Engineer: The target is a double-stranded RNA-binding domain of bovine interferon-inducible double-stranded RNA-dependent protein kinase activator A. The site spans helical surface, a loop and a strand, and the binder is an antibody Fv.

Target: NPIGSLQELAIHHGWRLPEYTLSQEGGPAHKREYTTICRLESFMETGKGASKKQAKRNAAEKFLAKFSN

Starting binder: VH: QVQLQESGPGLVKPSQTLSLTCSFSGFSLTKIKYAVGWIRQPSGKGLEWLAYITSIDAKVYNPSLKSRLTISKDTSKNQVSLKITSVTAADTAVYFCARLTYRGFDYWGQGTLVTVSS VL: DIQMTQSTSSLSASVGDRVTITCRASQRIDEFLAWYQQKPGKAVKLLIYYGDDLQSGVPSRFSGSGSGTDYTLTISSLQQEDFATYFCQQAYDRPWTFGQGTKLEIK

Predicted starting complex, target first:
């Protein structure tokens, strides 16, 4: 659950919780694509998915991958 | 099984320092997953968040009270402490400690009443 | 500070009723909202987090909904054990704040 994991990271550091914003929505009804921006402190990532929830998860996963280095 | 329990003085005189301890079991403050926070409830009033502390000693305070609050932990004893300086009658409340996760405050203690009175 | 307003302080209902409790934030909180149940003599219980996610062990008759500034807690078929005070809480910005509470009285 990358959304939950990113919130845990934010709480751990005493940060505000991650903020998700739908930046783009498009495509035909049977192939909708959503793009979500995830912001945490001064950092941001984007994620794309077939639903708003999946785009959010993908943005959070990209975010977590950056911090696991 | 997760449990938290508050202990405090019961009665404190105005201008003194109120000291509270939260003892907990069923989890520890060794991983980023958990934090412990404090919430209070004055009689007949709503809940007021005070502070939380994490495993890396990050401390977050309610800004309206920050100058009077000190939160600390003893990880080996599974304890978190809160001090409130210069107490007045307005600090009379039931004080709760609670475990904080990304879901919110998922386990709470039963609360301990602290009365500030001459 | 973000103010959380529960416009109804007390509500009376019967066992079996559908009950809705509302909570309004003074600004957008983007579903960073939890609902809690408080009973005298018992530990406070988390019911709903992130606006509409049901906490483990909470009966499915409880549900959350809402977005932006307007949120609701619904109990689909009220039970005797649901007599309690219900608080919303935002975790969007510091200080984290709670609504004043809605006391649910069972007739």
């Amino acid at each position: 659950n990358p959304i939950g994991s990113l919130q845990e990271l934010a709480i751990h550091h005493g940060w505000r919780l991650p903020e998700y914003t739908l930046s783009q929505e498009g495509g035909p009804a049977h192939k909708r694509e959503y793009t979500t921006i995830c912001r945490l402190e001064s950092f941001m990532e984007t994620g794309k998915g077939a639903s708003k929830k999946q785009a959010k998860r993908n943005a959070a996963e990209k975010f977590l991958a950056k911090f696991s280095n | 099984q997760v449990q938290l329990q508050e202990s405090g003085p019961g009665l404190v005189k105005p201008s003194q320092t109120l000291s509270l301890t939260c003892s907990f079991s069923g989890f520890s403050l060794t991983k980023i997953k958990y934090a412990v926070g404090w919430i209070r409830q004055p009689s007949g009033k709503g809940l007021e968040w005070l502070a939380y502390i994490t495993s890396i000693d990050a401390k977050v305070y309610n800004p309206s009270l920050k100058s009077r609050l000190t939160i600390s932990k003893d990880t080996s004893k599974n304890q978190v402490s809160l001090k409130i300086t210069s107490v007045t009658a307005a600090d009379t409340a039931v004080y709760f400690c609670a475990r904080l996760t990304y879901r919110g405050f998922d386990y709470w203690g039963q609360g301990t009443l602290v009365t500030v009175s001459s | 500070d973000i103010q959380m307003t529960q416009s109804t302080s007390s509500l009376s209902a019967s066992v079996g009723d559908r009950v809705t409790i509302t909570c309004r934030a003074s600004q957008r909180i983007d579903e960073f909202l939890a609902w809690y149940q408080q009973k005298p003599g018992k530990a406070v219980k988390l019911l709903i987090y992130y606006g509409d996610d049901l906490q483990s062990g909470v009966p499915s008759r409880f549900s959350g909904s809402g977005s932006g500034t307007d949120y609701t807690l619904t109990i689909s078929s009220l039970q005797q054990e649901d007599f309690a005070t219900y608080f919303c809480q935002q975790a969007y910005d510091r200080p984290w704040t709670f609504g004043q509470g809605t006391k649910l009285e069972i007739k």

Analyst: The site takes in much of target I3 to Y20, plus K56, with each chain numbered sequentially. All structures and outcomes here are computed predictions, untested by experiment.

Engineer: The start has no reliable pose, so its contacts are unknown. For binding, is light Y92F in CDR-L3 an improvement or a regression?

Analyst: Neither; it is predicted to perform on par. The pose stays uncertain without the hydroxyl, and the start remains the running best.

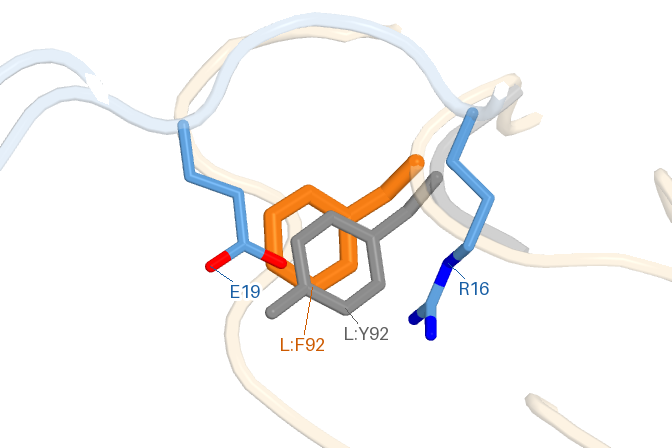
Light Y92F near target R16 and E19, with the old side chain gray, the new one orange and target residues blue. Throughout, dashed lines are the polar contacts of just the one model drawn; a bond that most other predictions lack is treated as absent in the text.

Engineer: Heavy T54 in CDR-H2 likewise has no known contacts. Does T54F tighten or loosen the modelled complex?

Analyst: It loosens it, so threonine stays. With neither pose dependable, contacts cannot explain why.

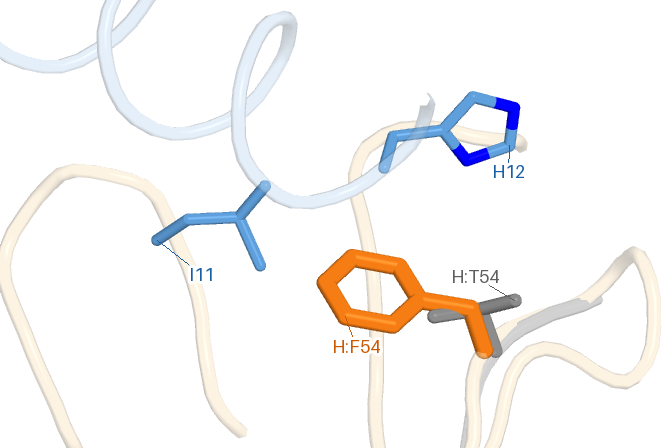
Heavy T54F near target I11 and H12, with the old binder laid onto the new pose.

Engineer: The partners of light R94 in CDR-L3 are also unknown. After R94F, does the Fv bind more or less avidly?

Analyst: More avidly, the prediction suggests, and this becomes the running best. A credible pose appears, with light F94 against target W15 and R16. The ring probably supplies a flat packing surface while removing a positive charge beside the target arginine.

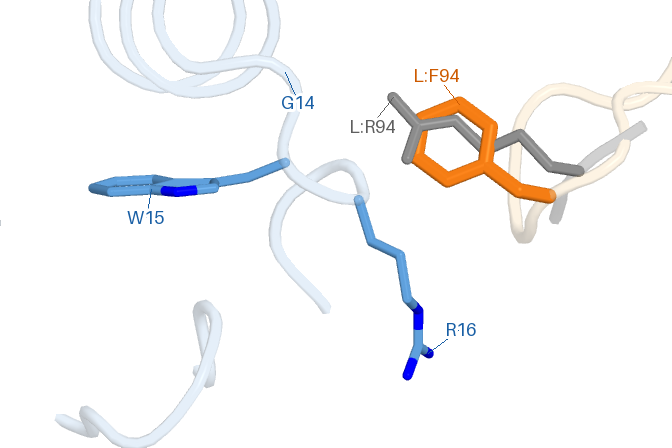
Light R94F with target G14, W15 and R16.

Engineer: Heavy A35 in CDR-H1 grazes target I11. Any binding penalty from A35G?

Analyst: Yes, a predicted penalty, so alanine stays. Glycine holds no lasting contact, and losing the methyl may also make the backbone too flexible.

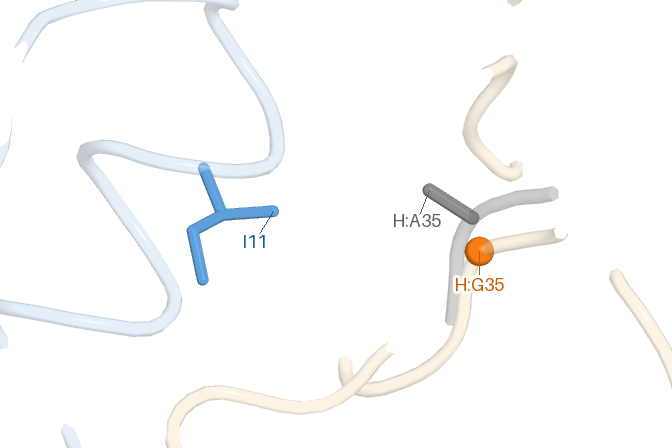
Heavy A35G with target I11.

Engineer: Light F94 rests against target W15 and R16. Should F94H go into the affinity-maturation round?

Analyst: No; it is predicted to undermine binding severely, and the pose becomes uncertain. Histidine is aromatic, but perhaps too small and polar for this patch.

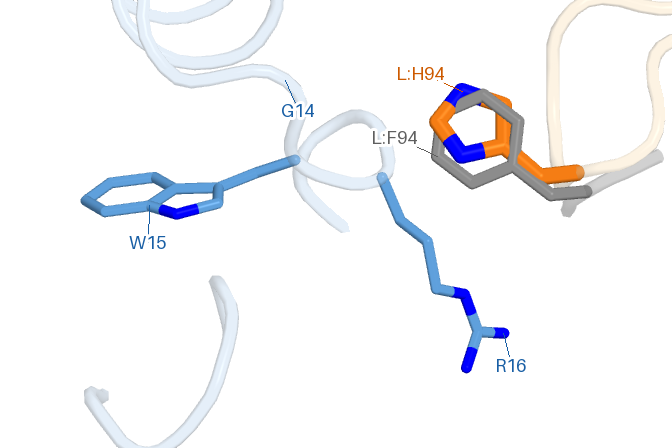
Light F94H with target G14, W15 and R16.

Engineer: Heavy K31 in CDR-H1 has no consistent target contact. Is K31T a step up or down from the running best?

Analyst: A step up in predicted binding, and it is carried forward. Threonine only brushes target H12, but neighbouring heavy I32 now settles against target E8 and L9. The benefit may be indirect, through the shape of the binder loop.

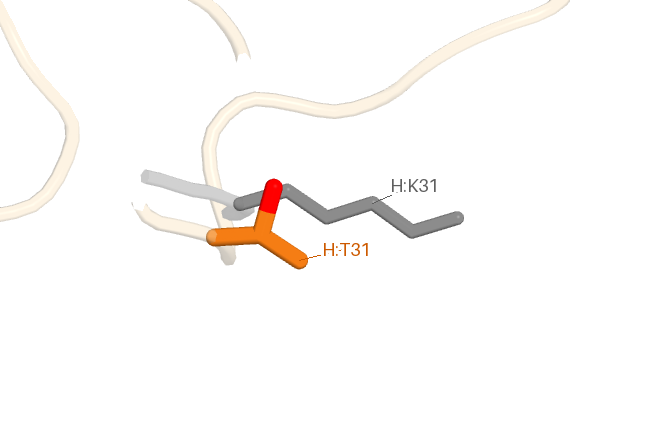
Heavy K31T, with no target residue close enough to draw.

Engineer: Light Y50 in CDR-L2 just reaches target Q7. Does Y50D make the complex tighter or looser?

Analyst: Neither; modelled binding is about the same, and tyrosine stays. Aspartate also skims Q7, a contact probably too marginal to matter.

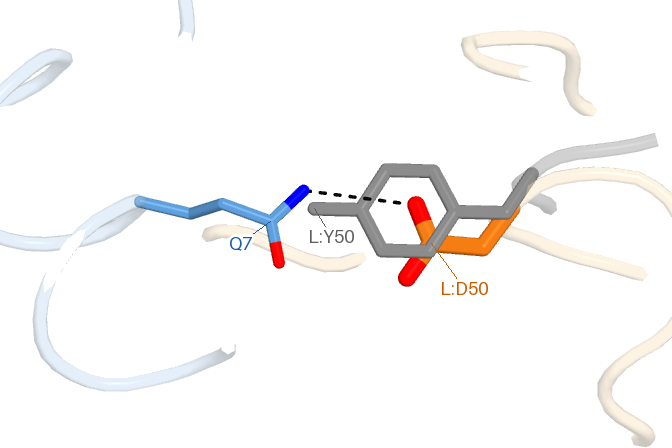
Light Y50D with target Q7.

Engineer: With light F94I replacing the ring that lies on target W15 and R16, is binding more or less avid?

Analyst: Far less avid in the prediction, so phenylalanine stays. Isoleucine finds no stable contact, heavy Y52 loses its packing on target G14, and light D93 loses its packing on target R16. Alongside arginine and histidine, this suggests the position needs both hydrophobicity and a flat ring.

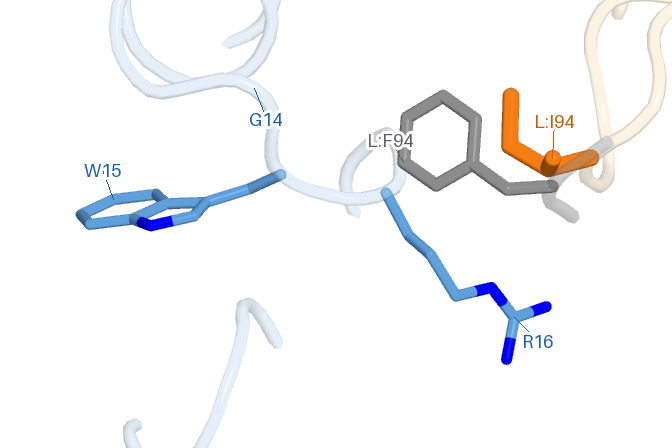
Light F94I with target G14, W15 and R16.

Engineer: Heavy L100 in CDR-H3 sits against target I11. Does L100P cost any binding?

Analyst: Yes, the predicted cost is large, and leucine stays. This candidate has no trustworthy pose. Proline likely removes hydrophobic packing and may distort the loop's backbone.

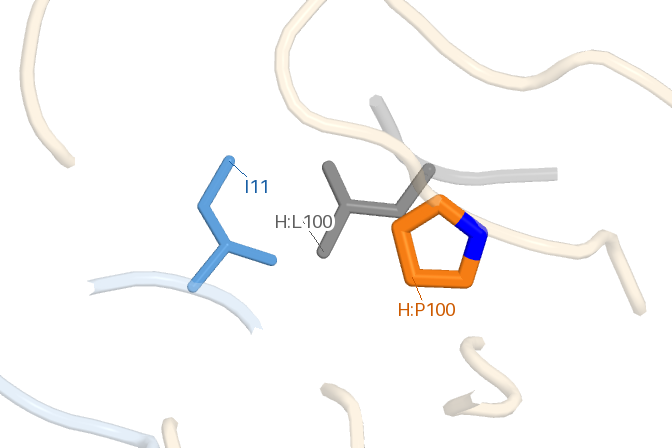
Heavy L100P with target I11.

Engineer: In the running best, heavy A35 makes no persistent target contact. Does A35Y belong in affinity maturation?

Analyst: No; computed binding is much weaker, with no settled pose. Tyrosine may crowd the space near target I11. Since glycine also loses, alanine seems to offer a suitable size.

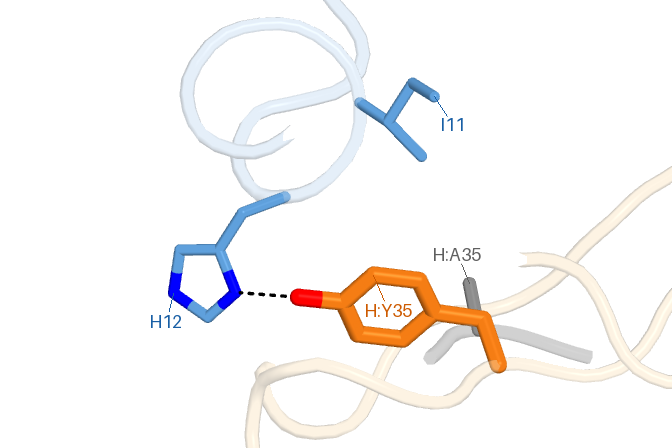
Heavy A35Y with target I11 and H12.

Engineer: Light F32 in CDR-L1 leans on target L17. Is F32L an improvement or a regression?

Analyst: Neither; predicted binding is on par, and the running best stands. Leucine keeps the L17 contact, which apparently needs no aromatic ring.

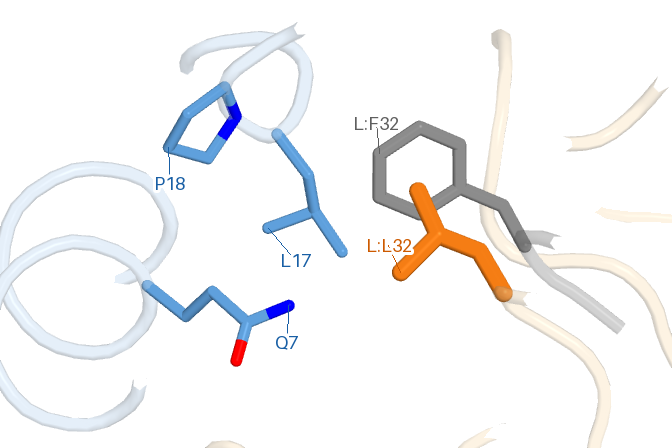
Light F32L with target Q7, L17 and P18.

Engineer: Light Y92 now lies against target E19 and hydrogen-bonds to it. Does Y92I tighten or loosen the complex?

Analyst: Neither, in the model, so the mutation is left out. Isoleucine trades those contacts for a glancing one with target R16. The hydrogen bond may be worth little because water competes for it.

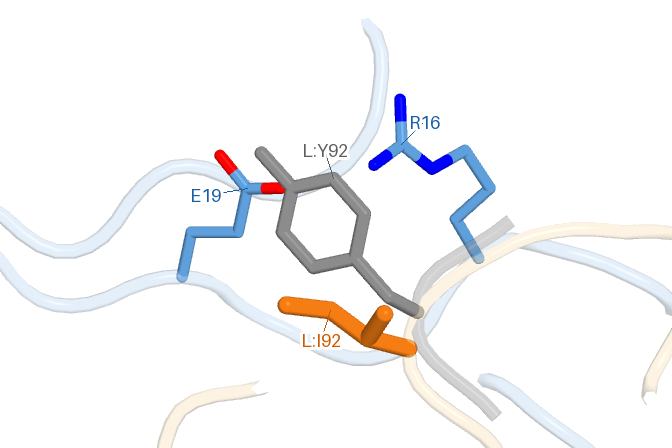
Light Y92I with target R16 and E19.

Engineer: Back at light F32, which contacts target L17, does F32Y make the Fv bind more or less avidly?

Analyst: More avidly, by prediction, giving a new running best. Tyrosine keeps L17, adds packing against target Q7 and P18, and hydrogen-bonds to the P18 backbone. Light Y50 also comes to rest on target I3. The hydroxyl, which phenylalanine and leucine both lack, plausibly anchors the ring.

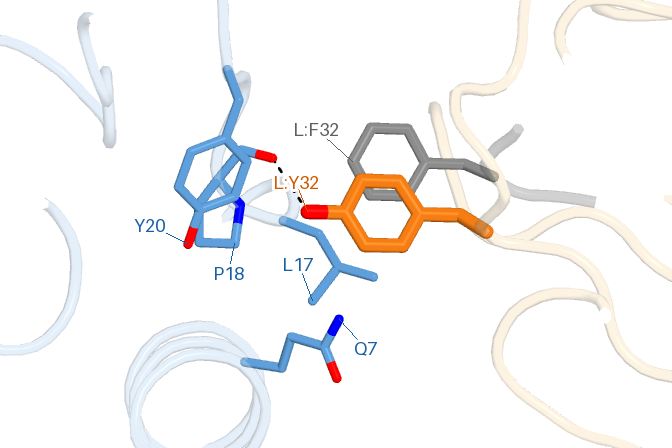
Light F32Y with target Q7, L17, P18 and Y20.

Engineer: Heavy I56 in CDR-H2 nestles against target H12 and H13. Any penalty from I56S?

Analyst: None is predicted, and no bonus either, so isoleucine stays. Serine hydrogen-bonds to H12, while heavy K33 gains packing on target E8 and heavy I32 loses it on target L9. These changes may cancel.

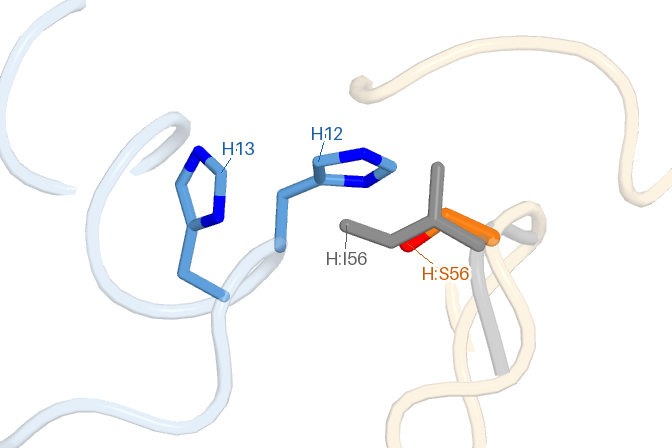
Heavy I56S with target H12 and H13.

Engineer: Heavy A58 in CDR-H2 meets target H13. Should A58V go into affinity maturation?

Analyst: It is optional; expected binding is unaffected, and the running best keeps alanine. Valine also packs against H13, but heavy I56 stops doing so, so the added bulk may merely redistribute contact.

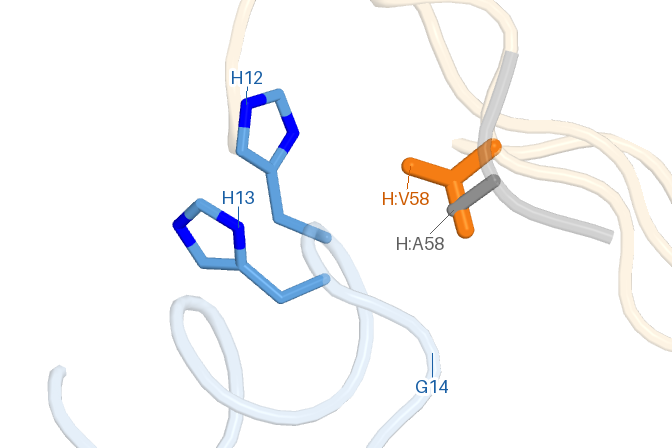
Heavy A58V with target H12, H13 and G14.

Engineer: Heavy K33 in CDR-H1 lightly touches target E8. Does K33S improve on the running best or fall behind it?

Analyst: Neither; predicted binding is level, and lysine stays. Serine touches E8 just as lightly, suggesting that the lysine's charge contributes little.

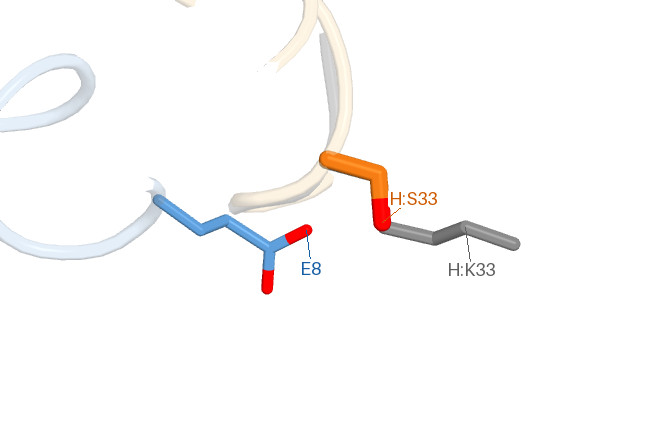
Heavy K33S with target E8.

Engineer: Which candidate is best overall?

Analyst: The one carrying heavy K31T and light F32Y/R94F. It is predicted to bind far better than the start, with a confidently modelled interface.

Its sequence: VH: QVQLQESGPGLVKPSQTLSLTCSFSGFSLTTIKYAVGWIRQPSGKGLEWLAYITSIDAKVYNPSLKSRLTISKDTSKNQVSLKITSVTAADTAVYFCARLTYRGFDYWGQGTLVTVSS VL: DIQMTQSTSSLSASVGDRVTITCRASQRIDEYLAWYQQKPGKAVKLLIYYGDDLQSGVPSRFSGSGSGTDYTLTISSLQQEDFATYFCQQAYDFPWTFGQGTKLEIK

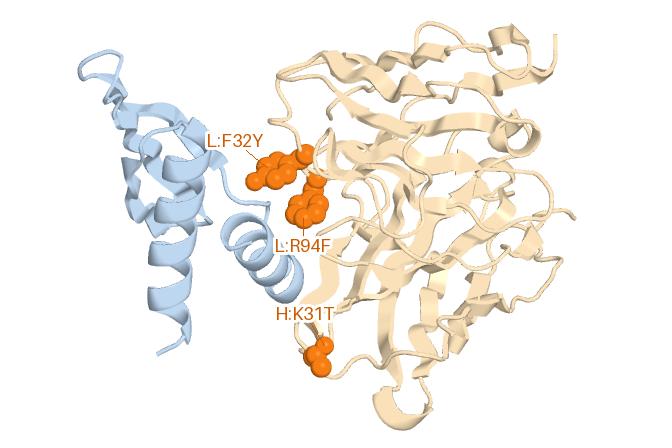
The whole final complex, with the target pale blue, the binder pale orange and side chains that differ from the start as orange spheres.

Engineer: What does this target want from a binder?

Analyst: The predictions favor phenylalanine at light 94 against target W15 and R16, tyrosine at light 32 reaching the target P18 backbone, and leucine at heavy 100 on target I11. They prefer threonine to lysine at heavy 31, perhaps to seat heavy I32, and alanine at heavy 35.

Around these, heavy Y52 and T54 hydrogen-bond to the backbone of target I11 and H12 respectively, and heavy Y102 covers target G4, Q7 and E8. Salt bridges join light E31 to target K56 and light D93 to target R16. Of this group only T54 is varied, so the others' importance rests on contacts alone.

The substitutions tried at light 50 and 92 and heavy 33, 56 and 58 make little predicted difference. What the predictions disfavor is arginine, histidine or isoleucine at light 94, proline at heavy 100, glycine or tyrosine at heavy 35 and, judging only from the starting design, phenylalanine at heavy 54.